User: The target is a homeodomain phBC6A51-type domain-containing protein from Bacillota, possibly one domain of a longer chain. The binder is a 91-residue minibinder with three helices. These are the two starting sequences.
Target: MMIKQWGLTKTYRIVQFAPSIGKDDYLTTKQTAFLKAMLEESTIKKAAEKAGISRDTAYKYLKNENFQAELNKRRSECVTDTVRFLQSKLSLCSETLVNIVENPETGAQIKINAINAIFANCKALLETTEILQKMAELEAEQENINEMLESVNR
Starting binder: MSEKKEEIKELAQRAAERMEEVEEEVDPEGRGILAFLMLLAKVQSDFIEEVFDEQVEKGASDEELEEFREQAERQFEKLMEIFDLVKERYS

The predicted pose of the binder on its target:
């Protein structure tokens, strides 16, 4: 089967480049520390602790319009940068994964590990419960195929 | 034997065509997600063909090959469902 039928040629039609995150002089040092912590932590409480500010101060910053705008901008840029990075690596990843799968010396477990790694990455990029449910169903069907391969002489 | 492998190839082609249709309809975030789903689909398609060929080489019965074809069909149908859900969320 030719790899090209899936549109995995060297010319993906996805994002070329997105602007990288620049420095922002609109925020104080403490606001900047809290902004970075908000991008890294799952809760406001943890972000405040990491930035060394009180929760009252954290909520004050979150109500500040300039801070909100910069946080939203940085979150959008982080998502865009991550996608752009992964897209820029898709040709290399596709070539590497195809080489692994097509190499007769590659063991079945290594091929299965590659498939599982791709499932994990897809699920990390998805936030919709319905899509994640369907991914889990697809993952279960893939396990049936994996078991069939394991029953074949290697 | 050859007929069932051609059916599997046709299923893979239908899924690829569905993905291309969805790619044209989604925003840039959806296209990024599709890029990873396309990689998954490619690896699954190649894996499915490899397993089919190995079953034939081992002398699998026509009934066993039909069960495999049905398993492959379920996988490609779920892939296409995922593509459609991505279209609904990101278009």
């Amino acid at each position: 089967m030719m790899i090209k039928q899936w549109g995995l040629t060297k010319t993906y039609r996805i994002v070329q480049f997105a602007p990288s995150i620049g420095k922002d002089d609109y925020l104080t040092t403490k606001q900047t520390a809290f902004l970075k912590a908000m991008l890294e932590e799952s809760t406001i409480k943890k972000a405040a602790e990491k930035a060394g500010i009180s929760r009252d101060t954290a909520y004050k910053y979150l109500k500040n319009e300039n801070f909100q705008a910069e946080l939203n901008k940085r979150r959008s840029e982080c998502v865009t940068d991550t996608v752009r990075f992964l897209q820029s690596k898709l040709s290399l990843c596709s070539e590497t994964l195809v080489n692994i799968v097509e190499n007769p010396e590659t063991g079945a477990q290594i091929k299965i590990n590659a498939i599982n790694a791709i499932f994990a990455n897809c699920k990390a990029l998805l936030e919709t419960t319905e899509i994640l449910q369907k991914m889990a169903e697809l993952e279960a069907e893939q396990e049936n195929i994996n078991e069939m391969l394991e029953s074949v002489n290697r | 034997m050859s007929e069932k492998k051609e059916e599997i190839k046709e299923l893979a082609q239908r899924a690829a065509e569905r993905m291309e249709e969805v790619e044209e309809e989604v925003d840039p975030e959806g296209r990024g997600i599709l890029a990873f789903l396309m990689l998954l689909a490619k690896v699954q398609s190649d894996f499915i063909e490899e397993v089919f060929d190995e079953q034939v080489e081992k002398g699998a019965s026509d009934e066993e090959l039909e069960e495999f074809r049905e398993q492959a069909e379920r996988q490609f149908e779920k892939l296409m469902e995922i593509f459609d859900l991505v279209k609904e969320r990101y278009s």
Where on the target does the binder sit, and how sure is any of this?

Expert: The modelled site is mostly helical. Target residues such as Leu90, Ser94, Val98, Val101, Ile115, Ile118, Cys122, Leu125, Ile145, Leu149 and Val152 give it a greasy surface, with charged Glu102, Lys111, Lys134, Glu137 and Glu141 among them. The target's N-terminal stretch, including Met1, Ile3, Trp6, Leu8 and Thr9, adds a loop. Structures and outcomes alike are computed, from a model's scoring of the interface, and nothing here is measured. For the starting binder, the model does not settle on one way of docking, so its contacts can't be read reliably.

User: Start with Glu49Asp, in the binder's helix 2. It keeps the negative charge but shortens the side chain. What happens?

Expert: The edit is predicted to be harmless, with binding about the same, so the starting design remains the running best. Neither version docks in a settled way, so no contact at position 49 can explain the result. The change is also small: one acid replaces another.

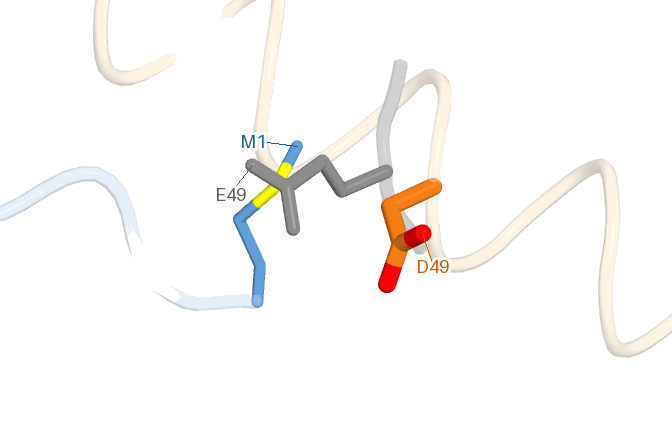
Close-up of Glu49Asp, with the old side chain in gray, the new one in orange and target residue Met1 in blue. Each close-up shows one of several predicted models, with close polar atoms joined by dashes; the description keeps to bonds found in a majority of the models.

User: And Glu81Asp, the same kind of swap in helix 3?

Expert: No real change is predicted here either, and the running best stays. The docking is still unsettled before and after, so the model offers no reliable partner for residue 81. Charge is kept and only reach is lost.

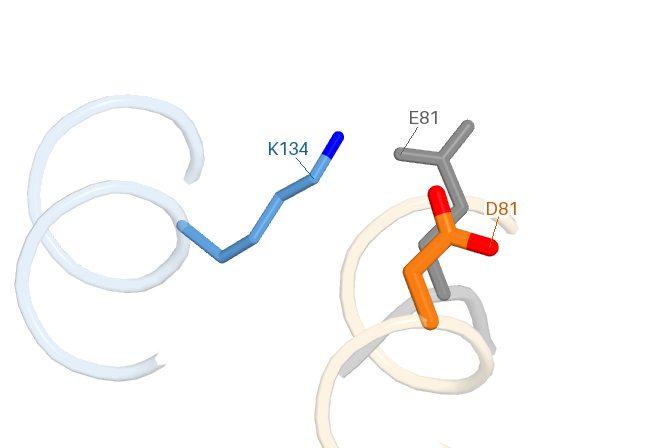
Close-up of Glu81Asp, with target residue Lys134.

User: Next is Phe47Tyr, back in helix 2. It keeps the aromatic ring and adds a polar hydroxyl.

Expert: Binding is predicted to hold level, so the edit is not carried forward. With no dependable placement for either side chain, the model can't show whether the hydroxyl finds a partner on the target. The result says little about position 47 in a well-docked binder.

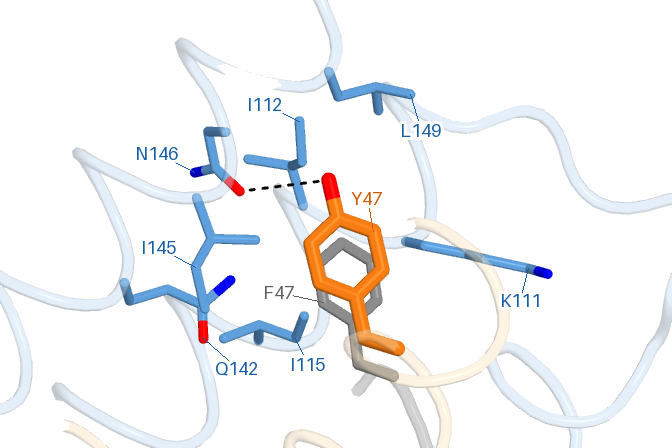
Close-up of Phe47Tyr, with target residues Lys111, Ile112, Ile115, Gln142, Ile145, Asn146 and Leu149.

User: What about Glu81Pro? It removes a charge, and proline usually disturbs a helix.

Expert: Even so, it is predicted to be neither helpful nor harmful, and the running best is unchanged. That is not evidence that proline suits helix 3. The docking is unresolved with either residue, so the contacts leave the result unexplained.

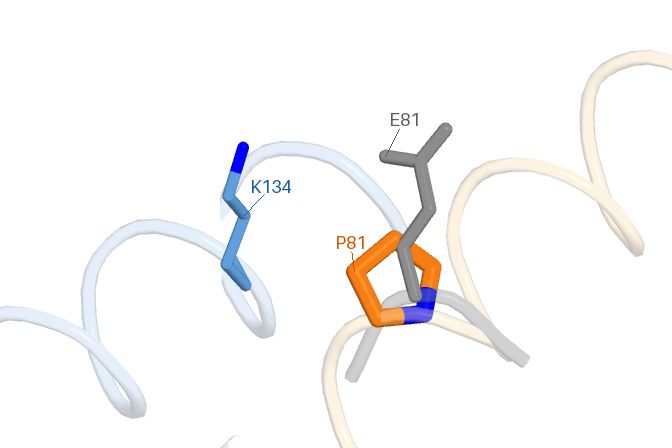
Close-up of Glu81Pro, with target residue Lys134.

User: Now three edits at once: Glu23His in helix 1, Glu54Arg in helix 2 and Glu81Arg in helix 3. All three remove a negative charge, and two reverse it.

Expert: Together they are expected to make no clear difference, and none is kept. None of the three positions has a trustworthy contact before or after. Because the edits came as a set, a gain from one could also hide a loss from another.

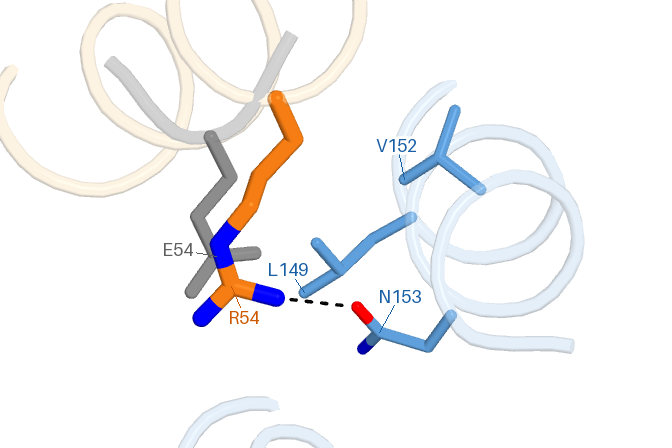
Close-up of Glu54Arg, with target residues Leu149, Val152 and Asn153.

User: Leu37Val in helix 2 trims a greasy side chain slightly. Does that matter?

Expert: Not by this prediction: binding is about the same and Leu37 stays. Both side chains are hydrophobic, but no settled docking shows what either one touches.

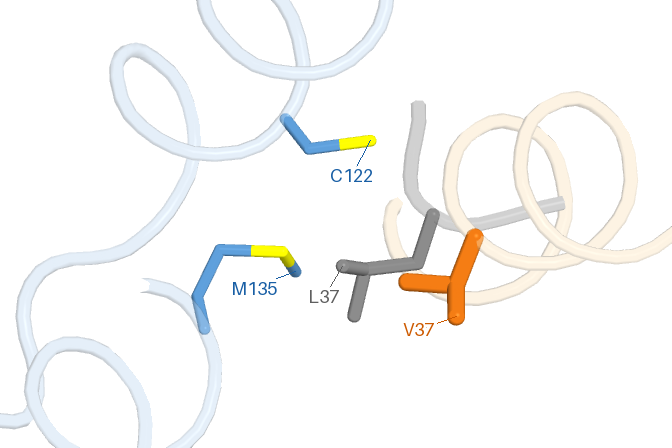
Close-up of Leu37Val, with target residues Cys122 and Met135.

User: The next round pairs Glu49Pro with Glu54Leu, both in helix 2.

Expert: The pair is predicted to improve binding, plainly, and becomes the running best. Contacts can now be read. Pro49 has no lasting contact with the target, while Leu54 lightly meets target residues Leu149 and Val152. A greasy side chain probably suits those greasy neighbors better than a charged one. Still, the two edits were never separated, so neither can claim the gain.

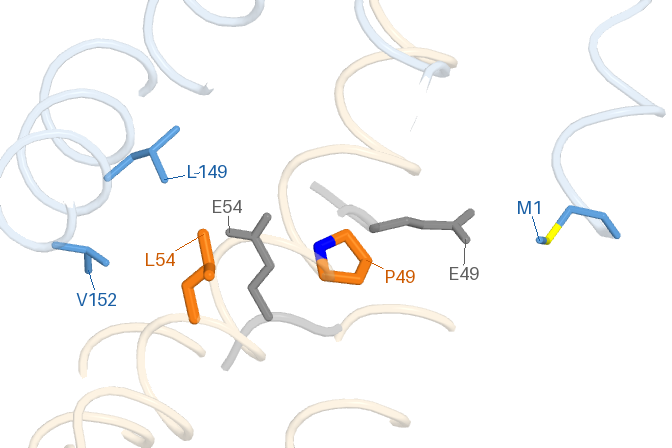
Close-up of Glu49Pro and Glu54Leu, with target residues Met1, Leu149 and Val152.

User: On that new running best, try Lys9Glu in helix 1 with Lys42Gly in helix 2.

Expert: This round is predicted to leave binding about where it was, so both lysines stay. Lys9 had no lasting contact, and Glu9 lies against target Met2. Lys42 rested on target Ile3 and Glu102 and formed a salt bridge with Glu102; Gly42 only grazes Trp6. Losing that charge pair might be expected to cost something. However, binder residues Glu67 and Gln71 gain contacts with target Met148 and Asn144, while Val51 loses one with Ile145. These shifts may offset each other, but the contacts don't settle it.

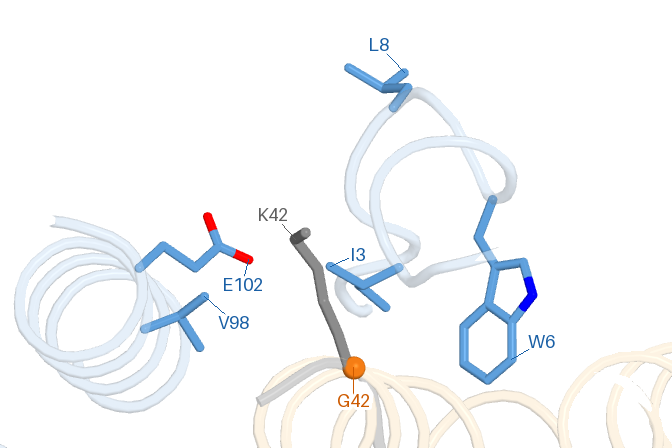
Close-up of Lys42Gly, with target residues Ile3, Trp6, Leu8, Val98 and Glu102.

User: Phe47Tyr comes up again, this time on a binder with readable contacts. Same question.

Expert: It is again predicted to be harmless, with no advantage, and Phe47 remains. Phe47 packs against target Lys111, Ile115, Ile145 and Leu149. Tyr47 keeps the last three, loses Lys111 and gains a hydrogen bond to Asn146. The likely reason for the tie is that the aromatic ring keeps most of its greasy contacts.

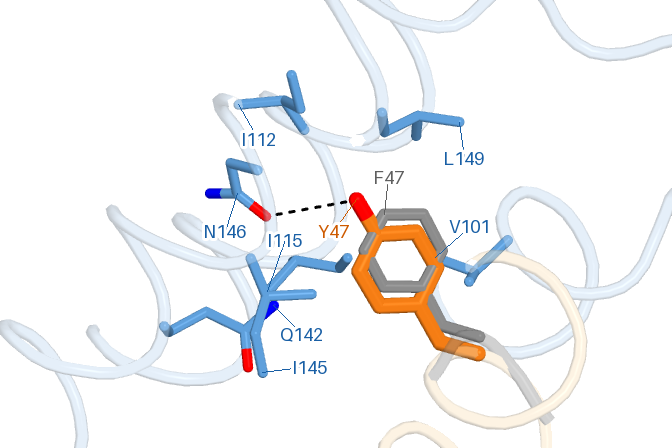
Close-up of Phe47Tyr on the later design, with target residues Val101, Ile112, Ile115, Gln142, Ile145, Asn146 and Leu149.

User: In helix 3, Gln71Leu swaps a polar side chain for a greasy one. How does it fare?

Expert: About evenly with the running best, which keeps Gln71. Gln71 hydrogen-bonds to target Glu141, both its side chain and its backbone, and rests on Ile145. Leu71 gives up the hydrogen bonds but lies against Glu141, Asn144, Ile145 and Met148. Greasy contact probably makes up for the lost polar contact at this mixed spot.

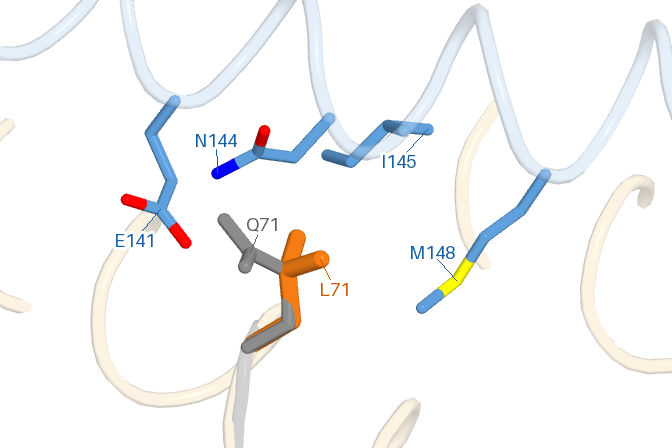
Close-up of Gln71Leu, with target residues Glu141, Asn144, Ile145 and Met148.

User: Phe36Gln, in helix 2, goes the other way, from a large aromatic to a polar side chain.

Expert: This edit is predicted to be helpful, by a plain margin, and is carried forward. Phe36 packed against target Leu90, Ser91 and Leu125. Gln36 keeps Leu125 and forms a hydrogen bond to Ser94, while binder Leu39 newly reaches Glu95. Glutamine may suit this spot because it can pair with a serine, which phenylalanine's side chain cannot do.

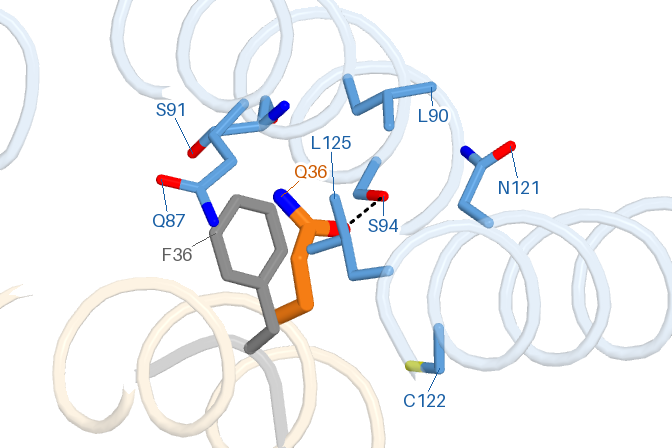
Close-up of Phe36Gln, with target residues Gln87, Leu90, Ser91, Ser94, Asn121, Cys122 and Leu125.

User: Two residues along helix 2, Met38Gly removes nearly the whole side chain. What is the prediction?

Expert: The new version is predicted to bind more tightly, again plainly, and becomes the running best. Met38 had no lasting contact with the target; Gly38 just grazes Trp6. Elsewhere, binder Gln71 picks up Asn144. Those are thin changes, and they don't really explain the gain. At most, they suggest that a large side chain isn't needed here.

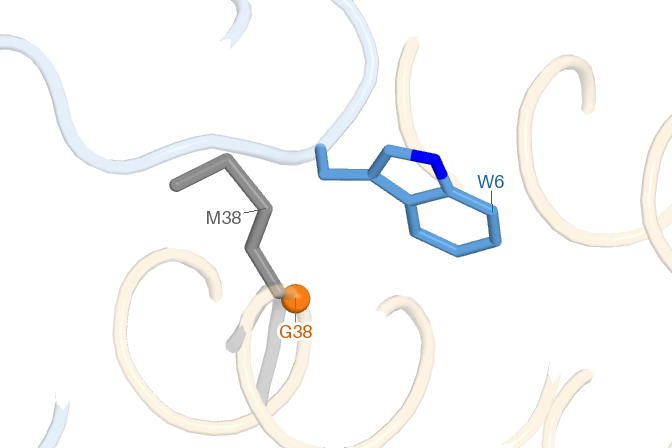
Close-up of Met38Gly, with target residue Trp6.

User: Then three more edits in helix 2: Val43Ala, Asp46Ser and Phe47Leu. Two shrink greasy side chains and one removes a charge.

Expert: As a set they are predicted to improve binding by a large margin, and all three are kept. Ala43 still packs against target Val101 and Ile115 but gives up Val98 and Ile118. Ser46 stays against Glu102, where Asp46 had placed one negative charge near another. Leu47 keeps only Ile145 of Phe47's five contacts. Elsewhere, binder Val51 gains Met148 and Leu54 gains Val152, while Ile48 loses Ile145 and Gln71 loses its hydrogen bonds to Glu141 and Asn144. Easing the charge clash is a plausible part of the gain, but no round isolates it.

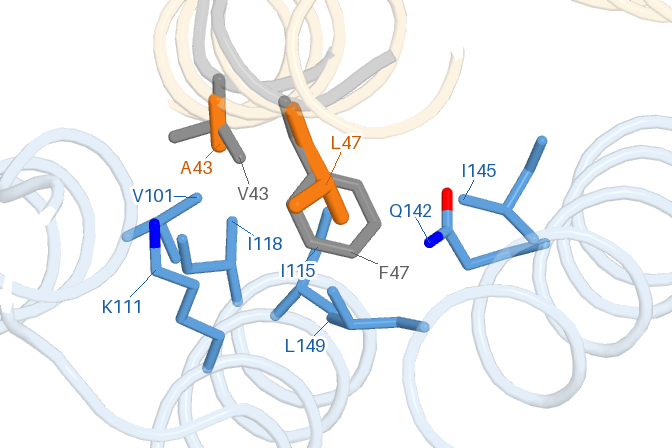
Close-up of Val43Ala and Phe47Leu, with target residues Val101, Lys111, Ile115, Ile118, Gln142, Ile145 and Leu149.

User: On top of that, consider Ile33Met, Ala41Val and Glu57Arg, also in helix 2.

Expert: This trio is predicted to impair binding badly, so all three are dropped. Locally, two positions seem to gain: Met33 packs against target Leu125 and Leu126, which Ile33 only brushed, and Arg57 lightly meets Val152, where Glu57 had no lasting contact. But Ala41 rested on Trp6, and Val41 doesn't. Binder Ala16 also loses Trp6, Met19 loses Leu8 and Leu37 loses Met135, outweighing small gains by Ile48 and Gln75. Valine's extra bulk may be unwelcome beside Trp6, though the trio can't prove it.

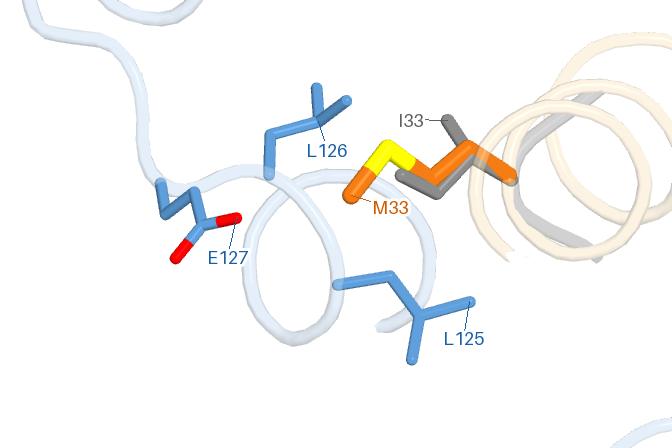
Close-up of Ile33Met, with target residues Leu125, Leu126 and Glu127.

User: Ala41Gly makes the same position smaller instead, with nothing else changed.

Expert: Here the prediction is a tie, and Ala41 stays. Gly41 touches Trp6 more lightly than Ala41 does. In exchange, binder Ser45 hydrogen-bonds to Trp6, Leu79 packs against it, and Gln75 hydrogen-bonds to Gln142. Those additions may balance the weaker contact at 41.

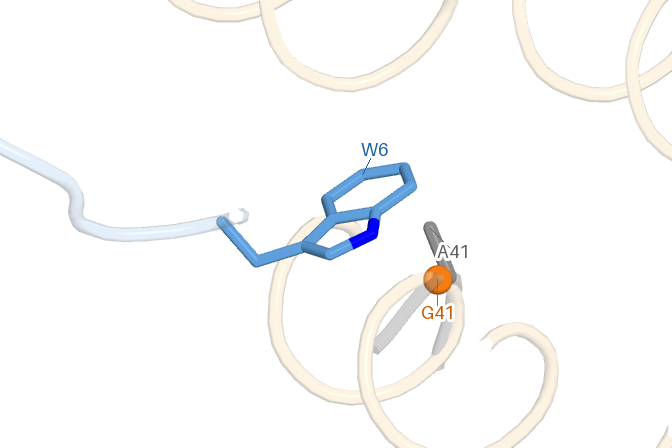
Close-up of Ala41Gly, with target residue Trp6.

User: So which design is the overall best, and what does it carry?

Expert: It is the one that gained Val43Ala, Asp46Ser and Phe47Leu, on top of Glu49Pro, Glu54Leu, Phe36Gln and Met38Gly. It is predicted to bind far more tightly than the start, with a clearly settled docking. Whether it really binds is unknown.
Final binder: MSEKKEEIKELAQRAAERMEEVEEEVDPEGRGILAQLGLLAKAQSSLIPEVFDLQVEKGASDEELEEFREQAERQFEKLMEIFDLVKERYS

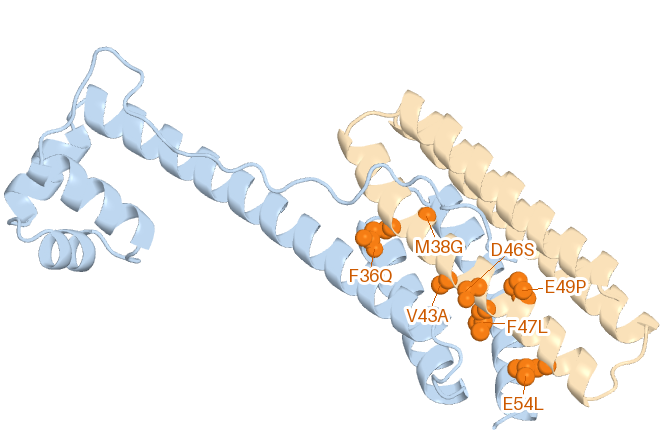
The whole final complex, with the target in pale blue, the binder in pale orange and the side chains that differ from the start as orange spheres.

User: What, then, does this target want from a binder?

Expert: The predictions favor a helix 2 that carries most of the interface, with greasy side chains of fitting size. Leu37, Leu39 and Leu40 cover the target around Cys122, Val98 and Ile118, while Leu47, Val51 and Leu54 cover Ile145, Leu149 and Val152. Position 36 favors a polar side chain: Gln36 now hydrogen-bonds to Ser91 and Ser94. Near Trp6, small residues look safest: Ala41 and Gly41 tie, while Val41 appears only in a harmful trio. Gly38 is favored over Met38, for reasons the contacts leave open.

Charges should be matched. Lys42 pairs with Glu102, Glu50 with Lys111, Arg74 with Glu141, Lys78 with Glu137 and Glu81 with Lys134. Not every pair need be essential, since losing Lys42 alongside Lys9Glu made little predicted difference. A negative charge at 46, beside Glu102, is best avoided, though its removal was tested only with two other edits. Binder Glu88 still sits near target Glu130, a similar mismatch that no round addressed.

Helix 1 supports the target's N-terminal stretch through Ala16 and Met19, near Trp6 and Leu8, and through Glu23, which hydrogen-bonds to Thr9. In helix 3, position 71 tolerates either glutamine or leucine. The early ties at 37, 49 and 81 deserve little weight, because the docking was unsettled when they were tried.